The starting design is a 94-residue minibinder against the phosphatase NudJ from Alteromonadales. Two of its helices lie across a patch of the target made mostly of strands and loops.

Target sequence: MQERYRPNVTVAAVVHYKGRFLLVEERIDQQIVFNQPAGHIEANESVEQACSRELYEETGIRAQADSLICIYQFQANNNASYLRFTFAIELEALSPIRPQDPQIISAQWLTYDEIKQQQSTHRSPLVMQSIDDYLANKQHDLSILNHDFL

Starting design: SSPEETKRLLDAIEAAKLEVKSAEVLVRLGKKSYEDAQEWLAEAESSGKSSGEEIRELAEAVEAARDQLEFLIERLGVARRNLADAIRAYLESQ

This is the structural model for those sequences.
């Protein structure tokens, strides 16, 4: 059987509340880094469902995506390939942050400037790029996503 | 002590210093997040526009932010003790 190219399919959430964005502190191979709430899709769930599930698991926040910012295709330092659906979530009310995943050390509500000042701690350039795209109003209606055939 | 061991001990001090600096930044950010949550709760309580349920959720968010700040402060204490230990190990090797 021929081997097929199989990129990792992941989701991420740019979560915004009153001028602040949510980042999580996670432990990766004994390094501590900051990222959006993010993770792999699982079998039998839509990318939107995966976004809500990862958000809840990593932060305790229950919310649904409002729009799609971008689908990023990228290659990580270990040559792993990724296809990442990054969503925007606009919170109307502040929820308690209670990470369910022990790999998440903390979660922080940060202004744009605070995030930019801490860029050296980011998991990847996409942390900042995703927020820049959100602020540039690069957002698409979720109707482009169809999961009727799952 | 060997030059290799001395370098290793000095590298450990530098790594511990970076951990302390990082932990200090996180405490500052956590304190700001806690203060923001307190301000948002106070605004909701004084506005008359928020439901009792909304105010309860904000109060829970303030409590969660306080818990996180306490965790970050404790983590800073650990980082400072680790730095002191690294410095002591270097000085004892001299």
């Amino acid at each position: 059987m021929q081997e097929r190219y199989r990129p990792n399919v992941t989701v991420a959430a740019v979560v915004h509340y009153k001028g602040r964005f949510l980042l999580v502190e996670e432990r990766i191979d004994q390094q501590i880094v900051f990222n959006q709430p993010a993770g792999h899709i699982e079998a039998n769930e839509s990318v939107e469902q995966a976004c809500s599930r990862e958000l809840y698991e990593e932060t305790g926040i229950r919310a649904q995506a409002d729009s799609l910012i971008c689908i990023y295709q990228f290659q990580a330092n270990n040559n792993a390939s990724y296809l990442r659906f990054t969503f925007a979530i606009e919170l109307e009310a502040l929820s308690p942050i209670r990470p369910q995943d022990p790999q998440i050390i903390s979660a922080q509500w940060l202004t744009y400037d605070e995030i930019k000042q801490q860029q050296s701690t980011h998991r990847s350039p996409l942390v900042m790029q995703s927020i820049d795209d959100y602020l540039a109003n690069k957002q698409h209606d979720l109707s482009i996503l169809n999961h009727d055939f799952l | 002590s060997s030059p290799e061991e001395t370098k290793r001990l000095l590298d450990a001090i530098e790594a511990a210093k970076l951990e302390v600096k990082s932990a200090e930044v996180l405490v500052r950010l956590g304190k700001k997040s806690y203060e923001d949550a307190q301000e948002w709760l106070a605004e909701a309580e004084s506005s008359g526009k928020s439901s009792g349920e909304e105010i309860r959720e904000l109060a829970e968010a303030v409590e969660a932010a306080r818990d996180q700040l306490e965790f970050l402060i404790e983590r800073l204490g650990v980082a400072r003790r680790n730095l002191a230990d690294a410095i002591r190990a270097y000085l004892e090797s001299q």

Helix 1 of the binder runs past target Phe34, Trp109, Leu110 and Glu114 to the area around target Tyr17 and Arg20. Helix 2 follows the target's loop from Leu94 to Arg98 and the strand from Ile105 to Ala107. All structures and outcomes here are computed predictions, untested by experiment.

Each variant is compared with the template, the best design up to that point. Swapped residues are always the binder's.

## Gln68→Leu

Gln68, in helix 2, lies against target Ser106 and hydrogen-bonds to the backbone of target Ala107. With leucine here, predicted binding is far weaker, and no reliable pose emerges. Leucine's side chain cannot hydrogen-bond, which probably leaves a backbone group on the target without a partner.

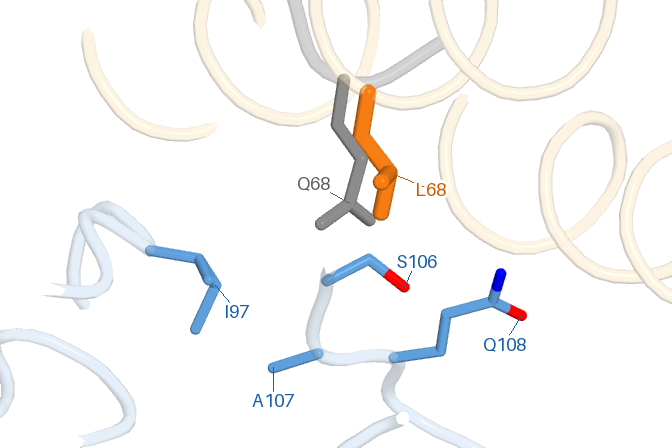
Gln68→Leu near target Ser106 and Ala107, with the old side chain gray, the new one orange and target residues blue. The close-ups each come from a single predicted structure, whose polar contacts are dashed; the description keeps to bonds found in a majority of the models.

## Leu29→Met and Glu60→Arg

Leu29, in helix 1, rests on target Leu110 and Glu114, while Glu60, in helix 2, touches target Pro96. The variant ranks far lower and cannot be placed with confidence. Flexible methionine may pack less neatly, or arginine may be repelled by nearby target Arg98.

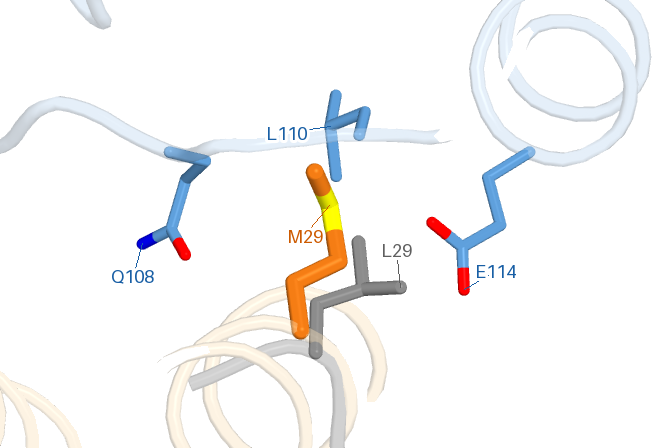
Leu29→Met, overlaid on the earlier pose, with target Leu110 and Glu114.

## Leu58→Ala

Leu58 makes a hydrophobic contact from helix 2 to target Leu94. Shortening it is predicted to diminish binding sharply, leaving the pose uncertain. Alanine is probably too short to cover the target's leucine.

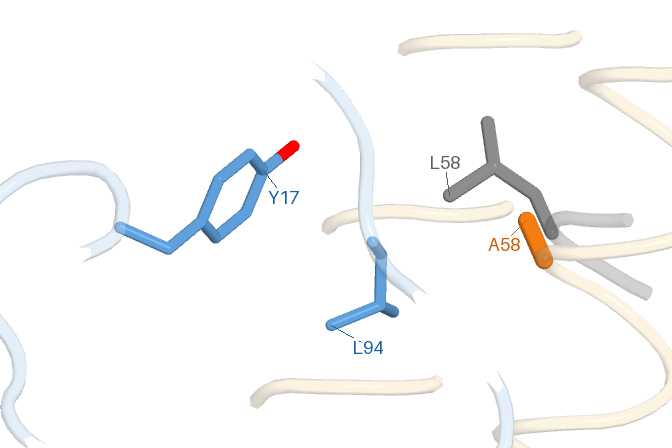
Leu58→Ala beside target Tyr17 and Leu94.

## Glu60→Arg and Glu63→Asp

Glu60 touches target Pro96, whereas its helix neighbor Glu63 has no consistent target contact. This variant is expected to be a much weaker binder and has no dependable pose. Arg60 is now common to two large losses, which makes it the likelier cause, though it is not tested alone.

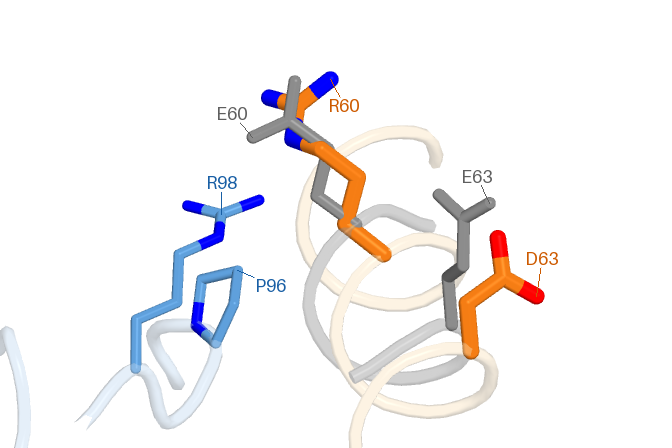
Glu60→Arg and Glu63→Asp near target Pro96 and Arg98.

## Ser33→Lys and Gln68→Arg

Both original residues hydrogen-bond to the target's backbone, Ser33 at Trp109 and Gln68 at Ala107. Predicted binding falls steeply, and the placement becomes unreliable. Long, charged side chains may not fit so close to the strand, and either swap could be responsible.

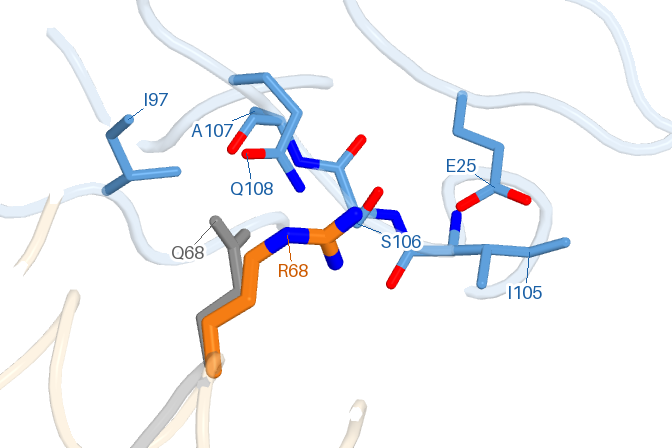
Gln68→Arg, overlaid on the earlier pose, with target Ser106 and Ala107.

## Val25→Arg and Lys32→Val

In helix 1, Val25 grazes target Gln118. Lys32 forms a salt bridge with target Glu114 but also sits near the like charge of target Arg20. The pair ranks far below the template, with no trustworthy pose. Valine cannot keep the salt bridge and suits helices poorly, although the bulk of Arg25 could matter as much.

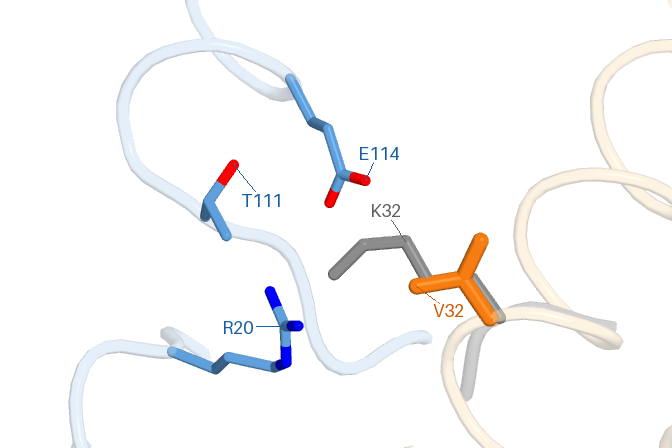
Lys32→Val with target Arg20 and Glu114.

## Glu60→Tyr

An aromatic ring replaces the glutamate that lies against target Pro96. The swap is predicted to diminish binding greatly, and the binder finds no convincing position. Rings often stack well on proline, but this spot may lack room for one.

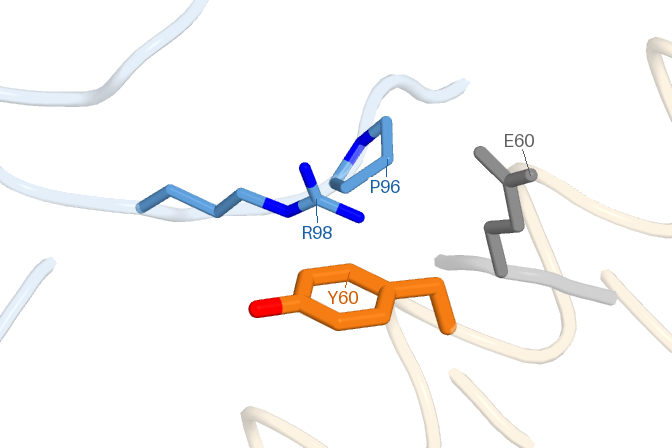
Glu60→Tyr near target Pro96 and Arg98.

## Asp36→Ala

Asp36, in helix 1, forms a salt bridge with target Arg20. The alanine variant is expected to be a much stronger binder and becomes the template.

Ala36 packs against the same arginine, and binder Lys32 no longer presses close to that positive charge. Binder Leu29 gains target Phe34, Trp40 gains target Trp109, and the backbone of Gly30 hydrogen-bonds to target Gln108. A small, helix-friendly residue seems to let the whole helix seat better, which outweighs the salt bridge.

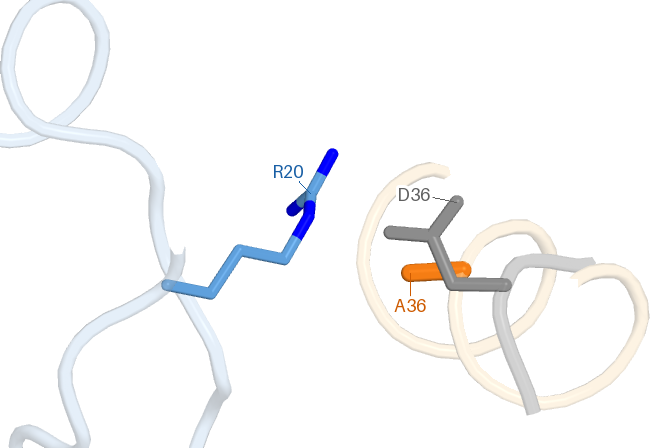
Asp36→Ala beside target Arg20.

## Trp40→Arg

Trp40, in helix 1, nestles among target Tyr17, Lys18, Arg20, Leu94 and Trp109. With arginine, predicted binding is far weaker and no clear pose remains. The likely cause is that a broad ring gives way to a positive charge in a site already lined with lysine and arginine.

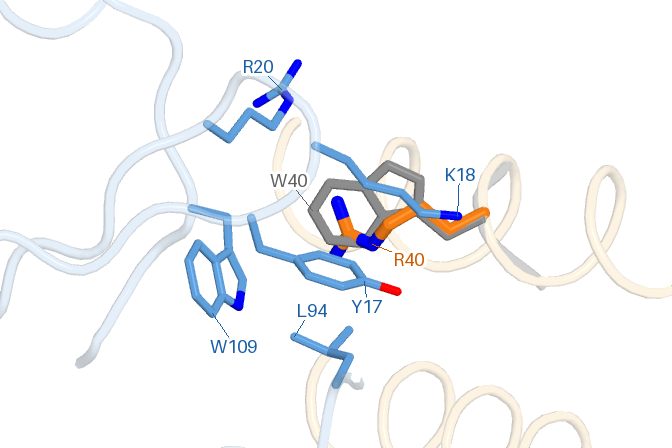
Trp40→Arg, overlaid on the earlier pose, with target Tyr17, Lys18, Arg20, Leu94 and Trp109.

## Glu60→Ala

In the current template, Glu60 only brushes target Pro96 and Arg98. The variant ranks about level, so the swap is not kept. Ala60 packs on the proline, while binder Ser22 loses its contact with target Ile32. The negative charge appears dispensable, suggesting that bulk is the main problem with tyrosine and perhaps arginine.

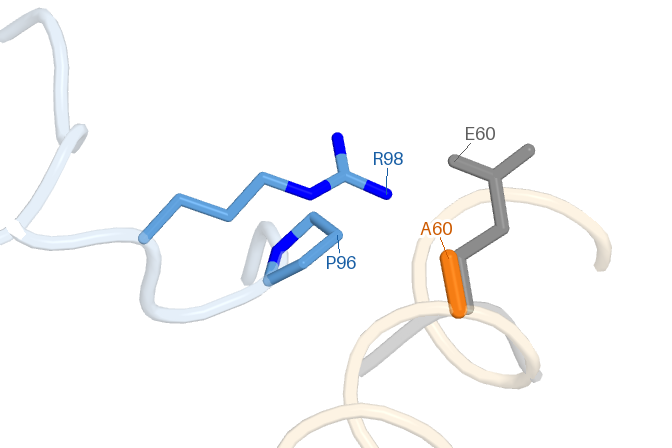
Glu60→Ala near target Pro96 and Arg98.

## Ala36→Asp and Ser46→Ala

Ala36 rests against target Arg20, and Ser46, in helix 1, has no steady target contact. Together the swaps are predicted to weaken binding greatly.

The salt bridge to Arg20 returns, but binder Lys32 again sits near that arginine, and binder Ser22 and Leu26 lose target Ile32. Ala46 stays clear of the target. Given the earlier single swap at position 36, the aspartate probably explains the drop.

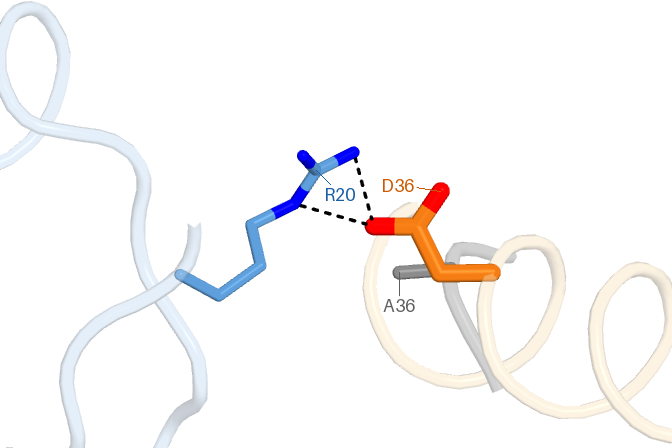
Ala36→Asp beside target Arg20.

## Glu19→Ile and Ser22→Gly

In helix 1, Glu19 barely reaches target Gln30 and Ser22 packs on target Ile32. The pair is predicted to boost binding, and both swaps enter the template.

Ile19 and Gly22 only skim those same residues. Elsewhere, binder Glu43 gains a salt bridge to target Lys18, and binder Arg75 is no longer close to the like charge of target Arg27. The local contacts do not explain the gain, and neither swap can be credited alone.

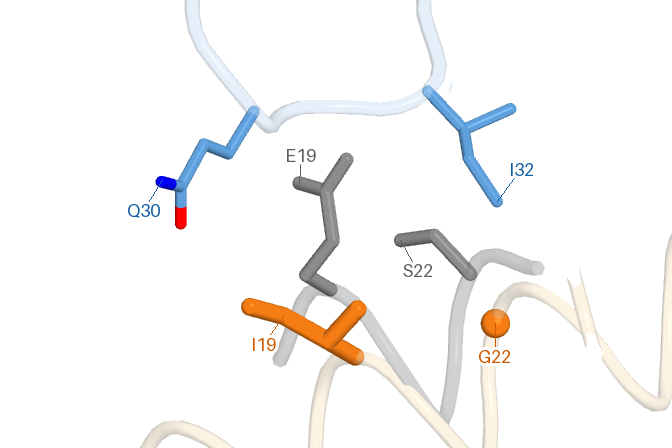
Glu19→Ile and Ser22→Gly near target Gln30 and Ile32.

## Ser50→Ala

Ser50 sits in a binder loop with no regular target contact. Predicted binding is essentially unchanged, and the template stays. Alanine makes no lasting contact either, as fits a position outside the interface.

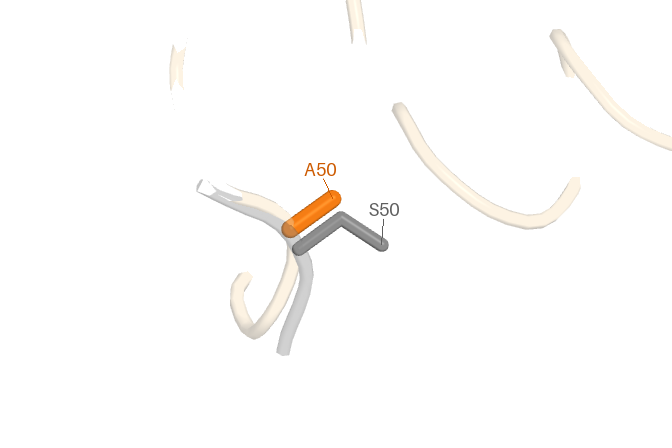
Ser50→Ala, with no target residue close enough to draw.

## Lys32→Arg and Ser33→Asn

Lys32 now only grazes target Arg20 and Glu114, while Ser33 hydrogen-bonds to the backbone of target Trp109. The variant ranks lower.

Arg32 forms a salt bridge with target Glu114, and Asn33 keeps the hydrogen bond while adding contact with target Gln108. Binder Ala64, however, loses target Pro96. The added contacts give no clear reason for the decline, though a gain on one helix may come at the other's expense.

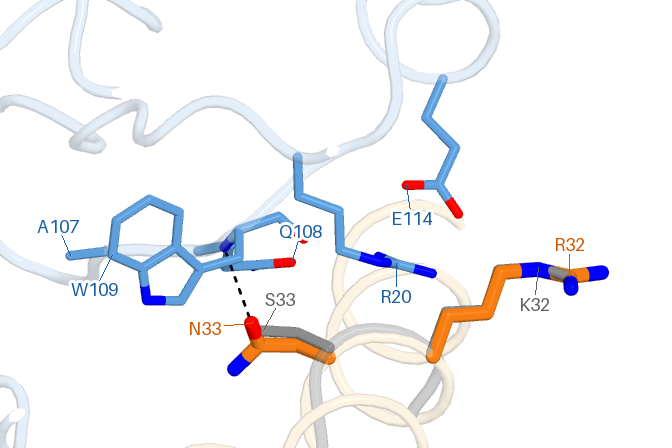
Lys32→Arg and Ser33→Asn with target Gln108, Trp109 and Glu114.

## Leu29→Met and Ala61→Leu

Leu29 sits against target Phe34, Leu110 and Glu114, and Ala61, in helix 2, against target Leu94. A much weaker binder is expected, with no well-defined pose. Leucine may be too large for position 61, but Met29 also appears in an earlier large loss, so the cause is unresolved.

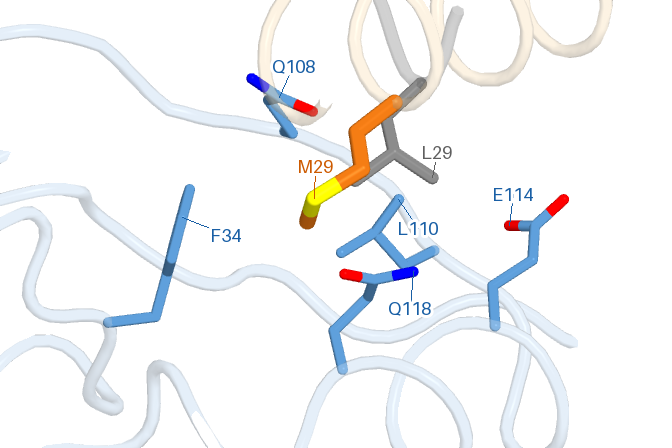
Leu29→Met with target Phe34, Leu110 and Glu114.

## Ser33→Asn and Ser50→Ala

Ser33 bonds to the backbone of target Trp109, and Ser50 lies away from the target. Predicted binding is stronger, and this variant becomes the template.

Asn33 retains the hydrogen bond and packs on target Gln108. Binder Ala15, Ile19 and Leu26 gain target Gln30, Arg27 and Glu25 respectively, while the salt bridges from binder Glu43 and Arg75 disappear. Since Ser50→Ala alone is neutral, asparagine probably supplies the gain. That also points to Arg32 as the drag on the earlier Asn33 variant.

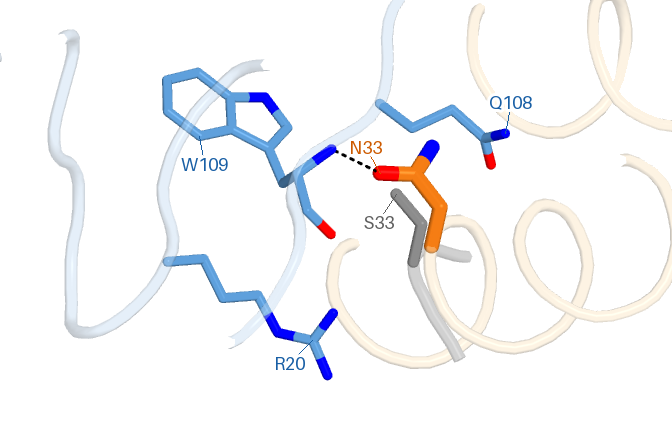
Ser33→Asn with target Gln108 and Trp109.

## Ala61→Glu

Ala61 tucks against target Leu94. With glutamate, the design ranks far lower.

Glu61 keeps that contact, reaches target Pro96 and hydrogen-bonds to the backbone of target Ile97. Yet binder Ala64 loses Pro96, and binder Ala15 and Ile19 lose target Gln30 and Arg27. A larger, charged residue in this tight spot probably shifts the whole binder.

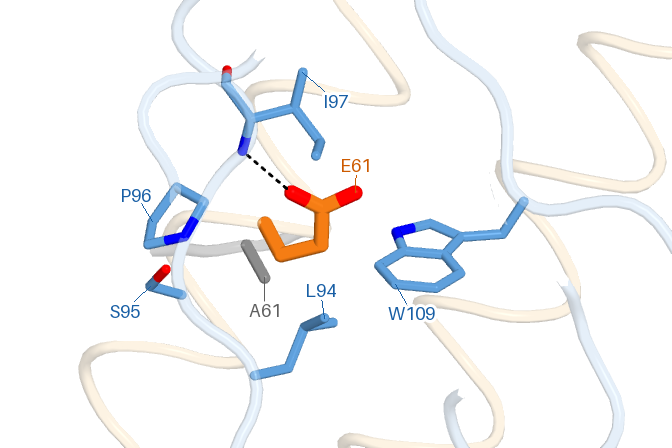
Ala61→Glu beside target Leu94, Pro96 and Ile97.

## Leu29→Phe and Ala61→Ser

Leu29 contacts target Phe34, Leu110 and Glu114, and Ala61 contacts target Leu94. The pair is predicted to diminish binding, so the template stands.

Phe29 trades target Phe34 for Gln118, and Ser61 adds a hydrogen bond to the backbone of target Ser95. Binder Ala15 and Ile19 lose their contacts around target Arg27 and Gln30. Either the larger ring or the new polar group may tilt the binder.

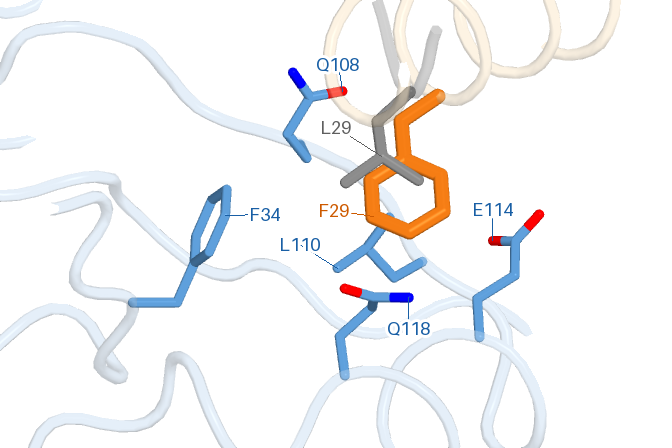
Leu29→Phe with target Phe34, Leu110, Glu114 and Gln118.

## The final design and what the predictions favor

The best design carries Glu19→Ile, Ser22→Gly, Ser33→Asn, Asp36→Ala and Ser50→Ala. It ranks far above the start, and its interface is predicted with confidence.

Final design: SSPEETKRLLDAIEAAKLIVKGAEVLVRLGKKNYEAAQEWLAEAESSGKASGEEIRELAEAVEAARDQLEFLIERLGVARRNLADAIRAYLESQ

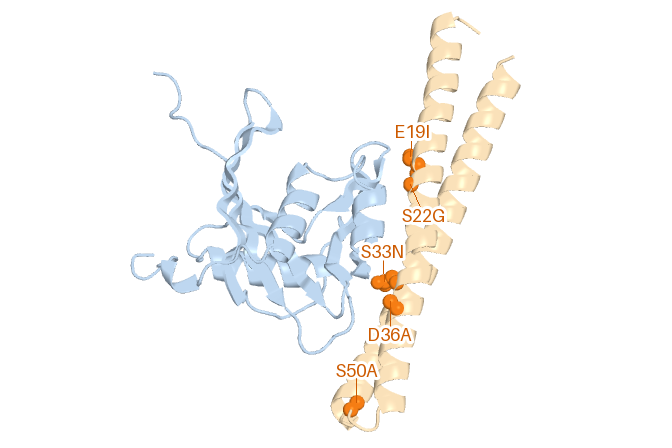
The final complex, with the target pale blue, the binder pale orange and side chains that differ from the start as orange spheres.

The predictions favor a hydrophobic anchor around target Leu94, with tryptophan at binder position 40, leucine at 58 and alanine at 61. Opposite target Arg20, they prefer alanine at 36 to a salt-bridging aspartate. Leucine at 29 covers target Phe34 and Leu110, although its replacements are tested only in pairs.

Along the target strand from Ser106 to Trp109, they favor neutral side chains that hydrogen-bond to the backbone: asparagine at binder position 33 and glutamine at 68. Ile19 and Gly22 help as a pair, near target Gln30 and Ile32. Binder Leu26, Ala64, Asp67 and Phe71 also contribute contacts but are never varied.

The swaps to avoid are those that put bulk at 60 or 61, charge at 36 or 40, a short side chain at 58 or a purely hydrophobic one at 68. On this target, an extra salt bridge or hydrogen bond often accompanies weaker predicted binding, and keeping both helices well seated appears to matter more.